# Mutating an antibody against a Mannheimia LprI-like protein

The target is the lysozyme inhibitor LprI-like N-terminal domain-containing protein from Mannheimia, possibly just one domain of it: MKKYALLIMLPAMATAEVNYSSTFIKCRSNESNNVDLANCISEETNRQEKRLNKVYNQYLKTLSPNHSKAFKEAQRAWIKYKDLSVKAAAMEYEGGSLAGISSSYKYMDMTIEKADEIEKLLKEANSR

The starting antibody Fv, numbered sequentially along each chain: VH: EVQLLESGGGLVQPGGSLRLSCAASGFTSDLRAMNWVRQAPGKGLEWVSSIRVIIGFTYYADSVKGRFTISRDNSKNTLYLQMNSLRAEDTAVYYCAGSESSSNFHVWGQGTTVTVSS VL: DIQMTQSPSSLSASVGDRVTITCRSSQRIDDDLNWYQQKPGKAPKLLIFVADILQSGVPSRFRGSGSETDFTLTISGLQPEDSATYYCQQYESLPLTFGGGTKVEIK

Structure prediction before any mutation:
């Protein structure tokens, strides 16, 4: 019998990984339990929420009043969507410690993705 | 249009305990984190503790870590600060503050006074 | 911990004056800085975040500037209602820390 299950597990889908900071990648690679991983996620979430808040407010300053209003409304809807998505992610593990990690990852990942999206919009606005 | 109201302050002896509450009302869906900030008589502002609303991560100043516990009751939109092993230097007005991130306190309550005195 | 040093600790100025308050951090904090106004017996009020972005509803006579370690709050055309204590606060890293405050009095 051949043992190739390890080869199948190694190529985790290399696509769609969120652009984590180098600090988070290092933190995650050194951790050995869920408490330490939760701390890594907490610190990265702090960094990425700061970035999201910064790029969001800077981008709003580049917009006309009507465009700014529409963008704020979209952001409020996205916040509601994120909150529900995080709740759904927690339910995959029925309230265990993995539910906390799963929901925390989802919160962090969605924050990073939105910050990346708005940062791109800001750079495009500044190049015009 | 978020309103915050603190309660539970009072006079307590050193080593005693006290629980502060902060009731949030109005358009609370915009609050992403809730915070305790204190101000000793005649002194400046000092951050004490924070909790993220959705994911529940908690953070503490070193001066209170192990003695104070921040928590939130989602069903009541109420923030708590359980203060144990109180010391004279914990005497302050305690403010509840709300933020869109963990850091920019855009809404504040009026504060509740804690006096720790023998 | 990041120490925030404000100067001056107090000042006295006339209505219409230009007032400048400085805040220096003990280490680089990018532009992760807020300014608050606090009147006697009242809770603080956020004026400026990200070093230079005015909070909604704050008069345009308030302006923030600076980055890294040196930050400034400027009030152009001081008004009687601006009599208050002003605090800077960094949020680059925990613990969040405030400056010692600058008391602004009207002559």
């Amino acid at each position: 019998m051949k043992k190739y299950a390890l080869l199948i597990m190694l190529p985790a889908m290399a696509t769609a990984e969120v652009n984590y900071s180098s600090t988070f990648i290092k933190c995650r690679s050194n951790e050995s339990n869920n408490v330490d991983l939760a701390n890594c996620i907490s610190e990265e979430t702090n960094r990425q929420e700061k970035r999201l808040n910064k790029v969001y407010n800077q981008y709003l300053k580049t917009l006309s009043p009507n465009h700014s209003k529409a963008f704020k409304e979209a952001q409020r809807a996205w916040i509601k969507y994120k909150d529900l998505s995080v709740k759904a992610a927690a339910m995959e593990y029925e309230g265990g410690s993995l539910a906390g990690i799963s929901s925390s990852y989802k919160y962090m990942d969605m924050t990073i993705e939105k910050a990346d999206e708005i940062e791109k919009l800001l750079k495009e606005a500044n190049s015009r | 249009e978020v309103q915050l109201l603190e309660s539970g302050g009072g006079l307590v002896q050193p080593g005693g305990s006290l629980r502060l509450s902060c009731a949030a009302s109005g358009f609370t869906s915009d609050l992403r984190a809730m915070n305790w900030v204190r101000q000793a008589p005649g002194k400046g502002l000092e951050w004490v503790s924070s909790i993220r609303v959705i994911i529940g991560f908690t953070y503490y100043a070193d001066s209170v870590k192990g003695r104070f516990t921040i928590s939130r009751d989602n069903s009541k939109n109420t923030l708590y600060l359980q203060m144990n092993s109180l010391r004279a230097e914990d005497t302050a007005v305690y403010y509840c503050a709300g933020s869109e991130s963990s850091s920019n306190f855009h809404v504040w309550g009026q504060g509740t006074t804690v006096t720790v005195s023998s | 911990d990041i120490q925030m040093t404000q100067s001056p600790s107090s000042l006295s100025a006339s209505v219409g004056d230009r007032v400048t308050i400085t805040c220096r951090s003990s280490q680089r904090i990018d532009d992760d800085l807020n300014w608050y106004q606090q009147k006697p017996g009242k809770a603080p009020k956020l004026l400026i975040f990200v070093a230079d972005i005015l909070q909604s509803g704050v008069p345009s006579r308030f302006r923030g500037s600076g980055s890294e370690t040196d930050f400034t709050l400027t009030i152009s055309g001081l008004q009687p209602e601006d009599s208050a204590t002003y605090y800077c606060q960094q949020y680059e890293s925990l613990p969040l820390t405030f400056g010692g405050g600058t008391k602004v009095e009207i002559k």

All structures and binding effects here are computed, and none has been measured.

1. The first candidate changes the starting design, our initial template, by light-chain Tyr91Val in CDR-L3. The tyrosine packs against target Lys50 and hydrogen-bonds to it through the backbone. The predicted outcome is a loss of affinity. Valine keeps the backbone bond but not the packing, probably because it is too short to lie along the lysine.

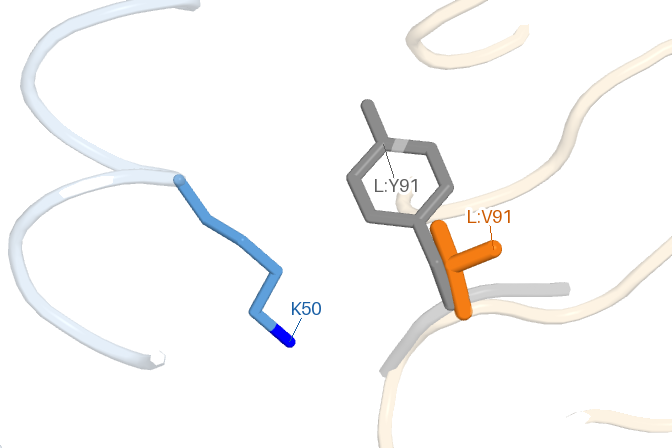
Light-chain Tyr91Val beside target Lys50, with the old side chain gray, the new one orange and target residues blue. In every panel, a dashed line is a polar contact in that particular model; the text follows the consensus of the predictions, so the two can differ.

2. Heavy-chain Ser103, in CDR-H3, has no stable contact with the target. With Ser103Thr, computed affinity holds about level. Threonine packs against target Lys50 and hydrogen-bonds to Asn53, yet these contacts bring no clear benefit, and the template stays.

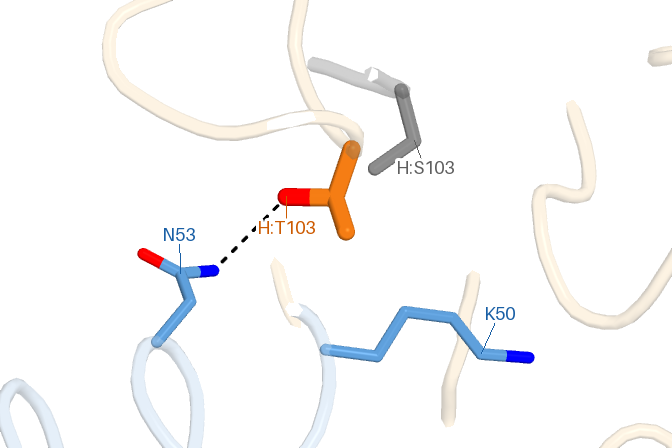
Heavy-chain Ser103Thr with target Lys50 and Asn53.

3. Next comes heavy-chain Ile55Phe/Asn104Arg. Ile55 in CDR-H2 rests on target Tyr107, while Asn104 in CDR-H3 grazes target Asn53. The predicted verdict is a large loss. No reliable binding pose emerges. Extra bulk, or positive charge near a lysine-rich helix, could be responsible, but the two mutations cannot be separated.

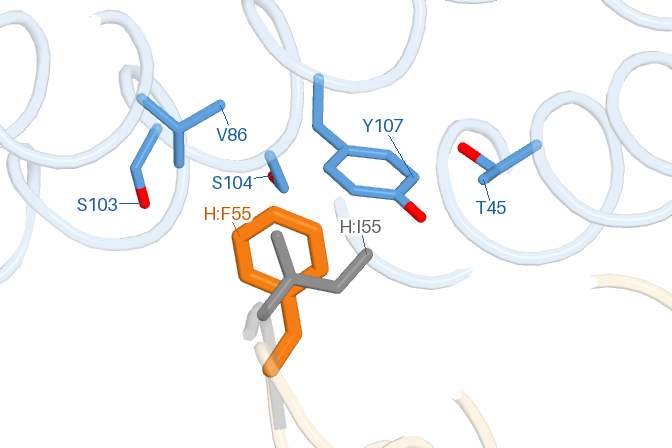
Heavy-chain Ile55Phe among target Thr45, Val86, Ser103, Ser104 and Tyr107.

4. Here we examine light-chain Leu96Glu, at a CDR-L3 position with no lasting target contact. Modelled binding is enhanced, and this becomes the template. The glutamate only brushes target Lys50, while light-chain Asp32 and Glu92 lose their salt bridges to that lysine. A favorable negative charge near Lys50 is plausible, though the contacts alone do not explain the gain.

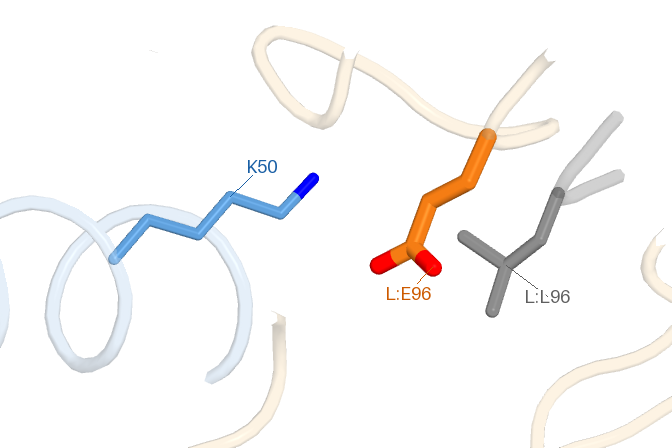
Light-chain Leu96Glu with target Lys50.

5. Heavy-chain Phe57Gln replaces a CDR-H2 ring that lies against target Ile41, Ser42, Thr45 and Ser104. This candidate's affinity is estimated to be far below the template's. Of those partners, glutamine keeps only Ser42, and neighboring heavy-chain Ile55 and Tyr59 also lose some packing. A flexible polar side chain seems a poor substitute for the broad, nonpolar ring.

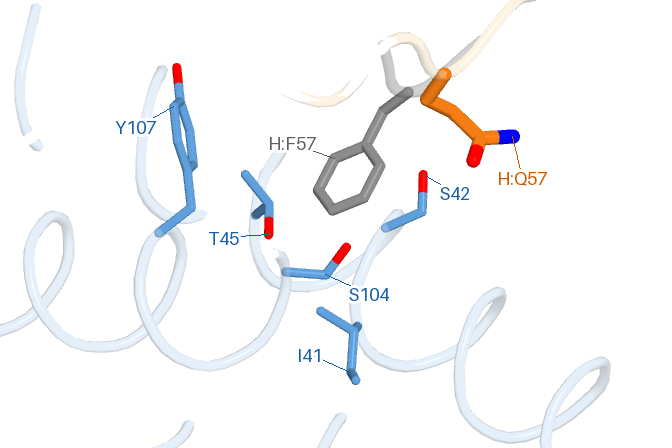
Heavy-chain Phe57Gln among target Ile41, Ser42, Thr45, Ser104 and Tyr107.

6. This candidate pairs heavy-chain Ser103Ala with light-chain Glu96Gln. The serine lightly touches target Lys50 and Asn53, and the glutamate brushes Lys50. The prediction is a drop in affinity. Neither new residue holds a contact. Removing the charge near Lys50 is a likely cause, given candidate 4, but the alanine may contribute.

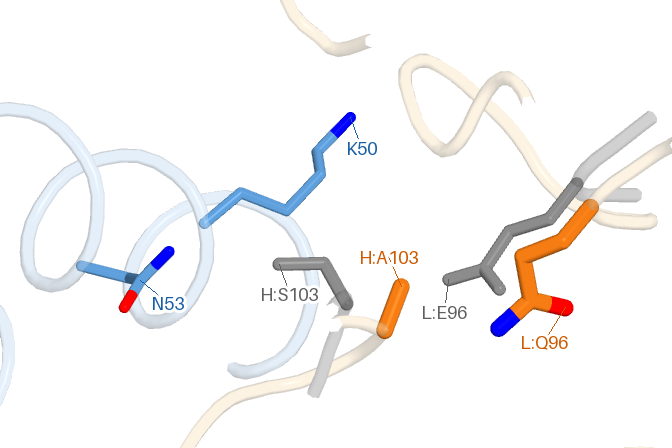
Heavy-chain Ser103Ala and light-chain Glu96Gln with target Lys50 and Asn53.

7. Heavy-chain Ser102 in CDR-H3 just reaches target Asn46, Glu49 and Lys50. As a result of Ser102Lys, predicted affinity falls sharply. The complex has no dependable pose to inspect. A long, positive side chain may be hard to fit this close to the helix and its Lys50, even with Glu49 nearby.

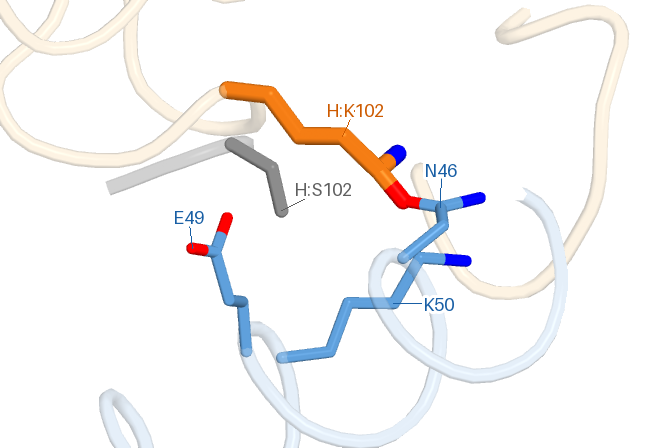
Heavy-chain Ser102Lys with target Asn46, Glu49 and Lys50.

8. Now consider heavy-chain Tyr59Gln/Ser101Gln. Tyr59 in CDR-H2 hydrogen-bonds to the backbone of target Ser42 and packs against Ser42 and Asn46, while Ser101 in CDR-H3 sits against target Asn53. The computed verdict is a heavy loss. Gln59 merely skims Asn46, and Gln101 skims Glu49 and Asn53. Both positions trade close contacts for marginal ones, so either could be the cause.

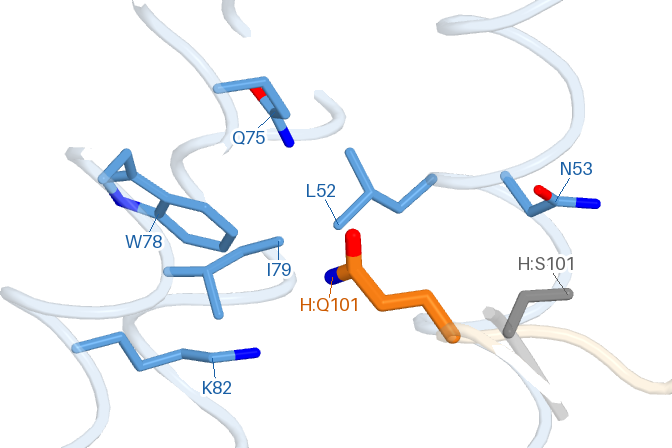
Heavy-chain Ser101Gln among target residues including Asn53, Trp78, Ile79 and Lys82.

9. Heavy-chain Phe57Leu is examined next, at the ring covering target Ile41, Ser42, Thr45 and Ser104. Predicted binding is greatly diminished. Leucine reaches Ser42 and Thr45 but misses the other two. Together with the glutamine result, this suggests that the patch needs the ring's size and shape as well as its nonpolar character.

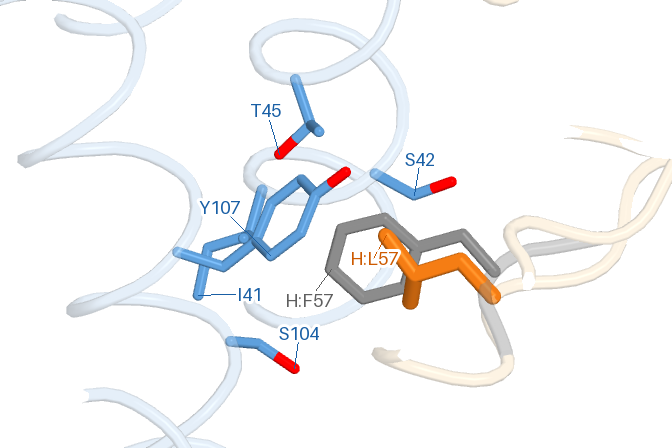
Heavy-chain Phe57Leu among target Ile41, Ser42, Thr45, Ser104 and Tyr107.

10. Heavy-chain Arg32Tyr and light-chain Asp32Asn alter the first CDR of each chain. The arginine forms a salt bridge with target Asp83 and packs on Ile79, despite lying near positive Lys82. The aspartate pairs with target Lys54. Estimated affinity is much lower than the template's. The tyrosine packs against and hydrogen-bonds to target Glu49 instead, and the asparagine scarcely meets Lys54. Losing both salt bridges probably hurts, though their shares are unknown.

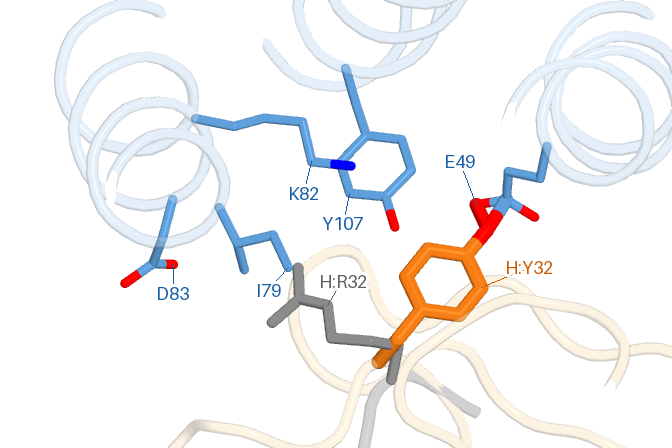
Heavy-chain Arg32Tyr among target Glu49, Ile79, Lys82, Asp83 and Tyr107.

11. This candidate combines heavy-chain His106Asp with light-chain Asp32Tyr. His106 in CDR-H3 has no steady partner on the target, while Asp32 has its salt bridge to target Lys54. The predicted outcome is a gain of affinity, and both mutations enter the template. Tyr32 packs against target Lys50, Arg51 and Lys54, whose long side chains offer a ring nonpolar surface. Light-chain Glu96 now forms a salt bridge with Lys50, and light-chain Asp31 hydrogen-bonds to target Gln58. The ring is a tempting explanation, but Asp106, still out of contact, could help through charge or loop shape.

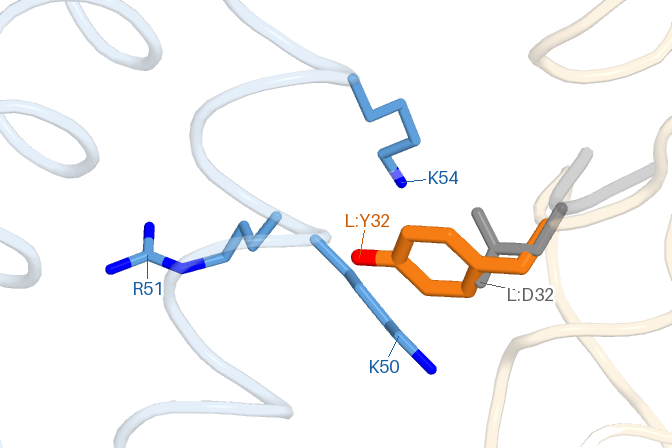
Light-chain Asp32Tyr with target Lys50, Arg51 and Lys54.

12. Heavy-chain Ser99Gly/Ser103Ala trims two CDR-H3 residues. Ser99 makes no stable target contact, whereas Ser103 by now hydrogen-bonds to the backbone of target Glu49 and packs on Lys50 and Asn53. With these mutations, computed affinity increases, and both are carried forward. Gly99 remains out of contact, and Ala103 keeps only the Asn53 packing. However, heavy-chain Ser101 packs against Asn53 and Ser102 gains a hydrogen bond to Glu49, so the loop may settle better. Alanine also appeared in the weaker candidate 6, and neither mutation can take the credit alone.

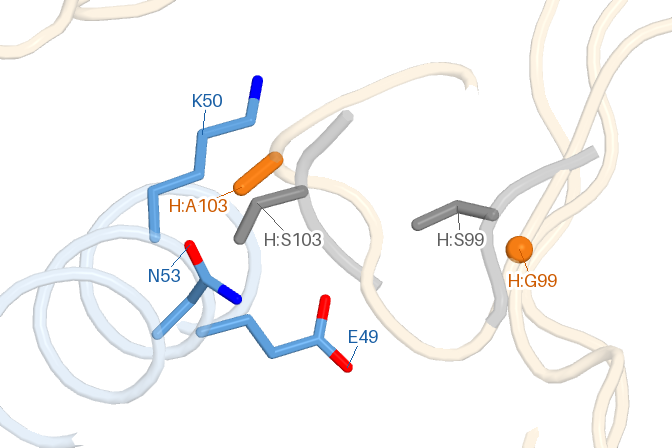
Heavy-chain Ser99Gly/Ser103Ala with target Glu49, Lys50 and Asn53.

13. Heavy-chain Phe57Leu returns on the updated template, where the ring still spans target Ile41, Ser42, Thr45 and Ser104. The modelled verdict is a loss, milder than before. Leucine again misses Ile41 and Ser104, and heavy-chain Ile55 loses its packing on target Ser103. Gains elsewhere apparently do not remove the need to cover this patch.

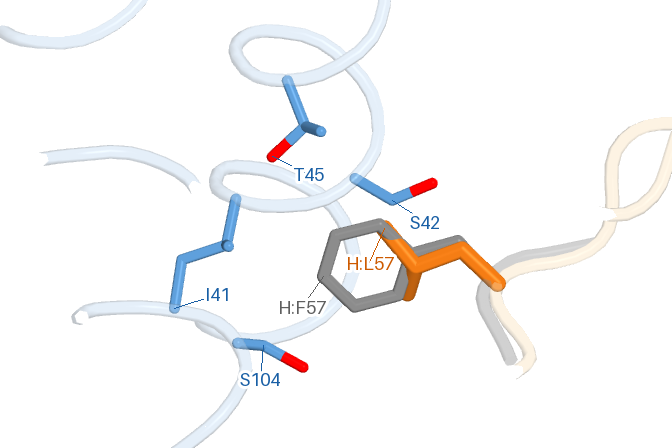
Heavy-chain Phe57Leu with target Ile41, Ser42, Thr45 and Ser104.

14. Here light-chain Val50Glu is tested, at a CDR-L2 valine nestled against target Lys54 and Gln58. Binding is predicted to weaken. Glutamate packs on Lys54 without forming a salt bridge and loses Gln58, while heavy-chain Ser101 and Ala103 lose their packing on target Asn53. A compact nonpolar residue seems to suit this spot better, despite the nearby lysine.

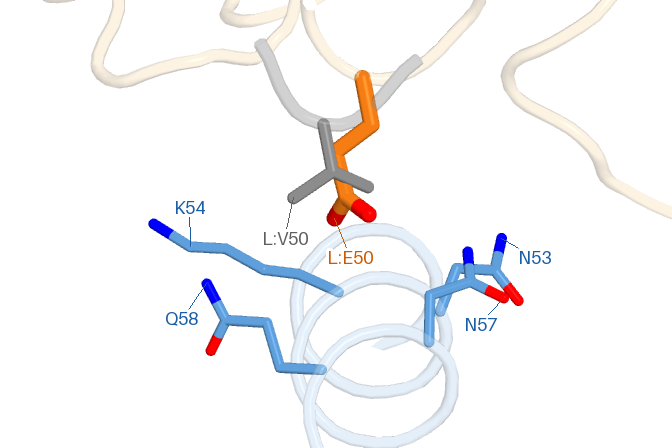
Light-chain Val50Glu among target Asn53, Lys54, Asn57 and Gln58.

The best design is candidate 12, which carries heavy-chain Ser99Gly/Ser103Ala/His106Asp and light-chain Asp32Tyr/Leu96Glu. It has a confidently modelled interface and is predicted to bind far better than the start.

Its sequence: VH: EVQLLESGGGLVQPGGSLRLSCAASGFTSDLRAMNWVRQAPGKGLEWVSSIRVIIGFTYYADSVKGRFTISRDNSKNTLYLQMNSLRAEDTAVYYCAGGESSANFDVWGQGTTVTVSS VL: DIQMTQSPSSLSASVGDRVTITCRSSQRIDDYLNWYQQKPGKAPKLLIFVADILQSGVPSRFRGSGSETDFTLTISGLQPEDSATYYCQQYESLPETFGGGTKVEIK

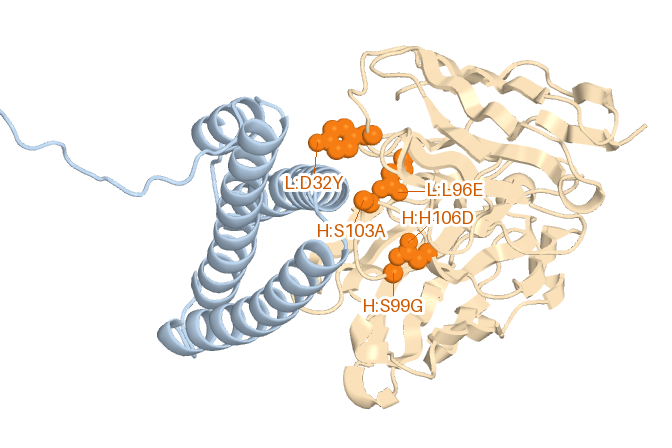
The final complex, with the target pale blue, the binder pale orange and side chains that differ from the start shown as orange spheres.

On this helical surface, the predictions favor surrounding target Lys50, Arg51 and Lys54 with aromatic packing and well-placed negative charge: light-chain Tyr32 and Tyr91 for the rings, and Glu96 and Asp30 for salt bridges. Light-chain position 50 does better as valine than as another acid.

On the heavy chain, they favor Phe57 across target Ile41, Ser42, Thr45 and Ser104, and small residues at positions 101 to 103 against target Glu49 and Asn53. Heavy-chain Ile55 on target Tyr107, Tyr59 on Ser42 and Arg32 on Asp83 also look worth keeping, though each was changed only alongside another mutation. The predictions argue against shrinking the interface rings, putting long or positive side chains into CDR-H3, and assuming that an extra contact means tighter binding.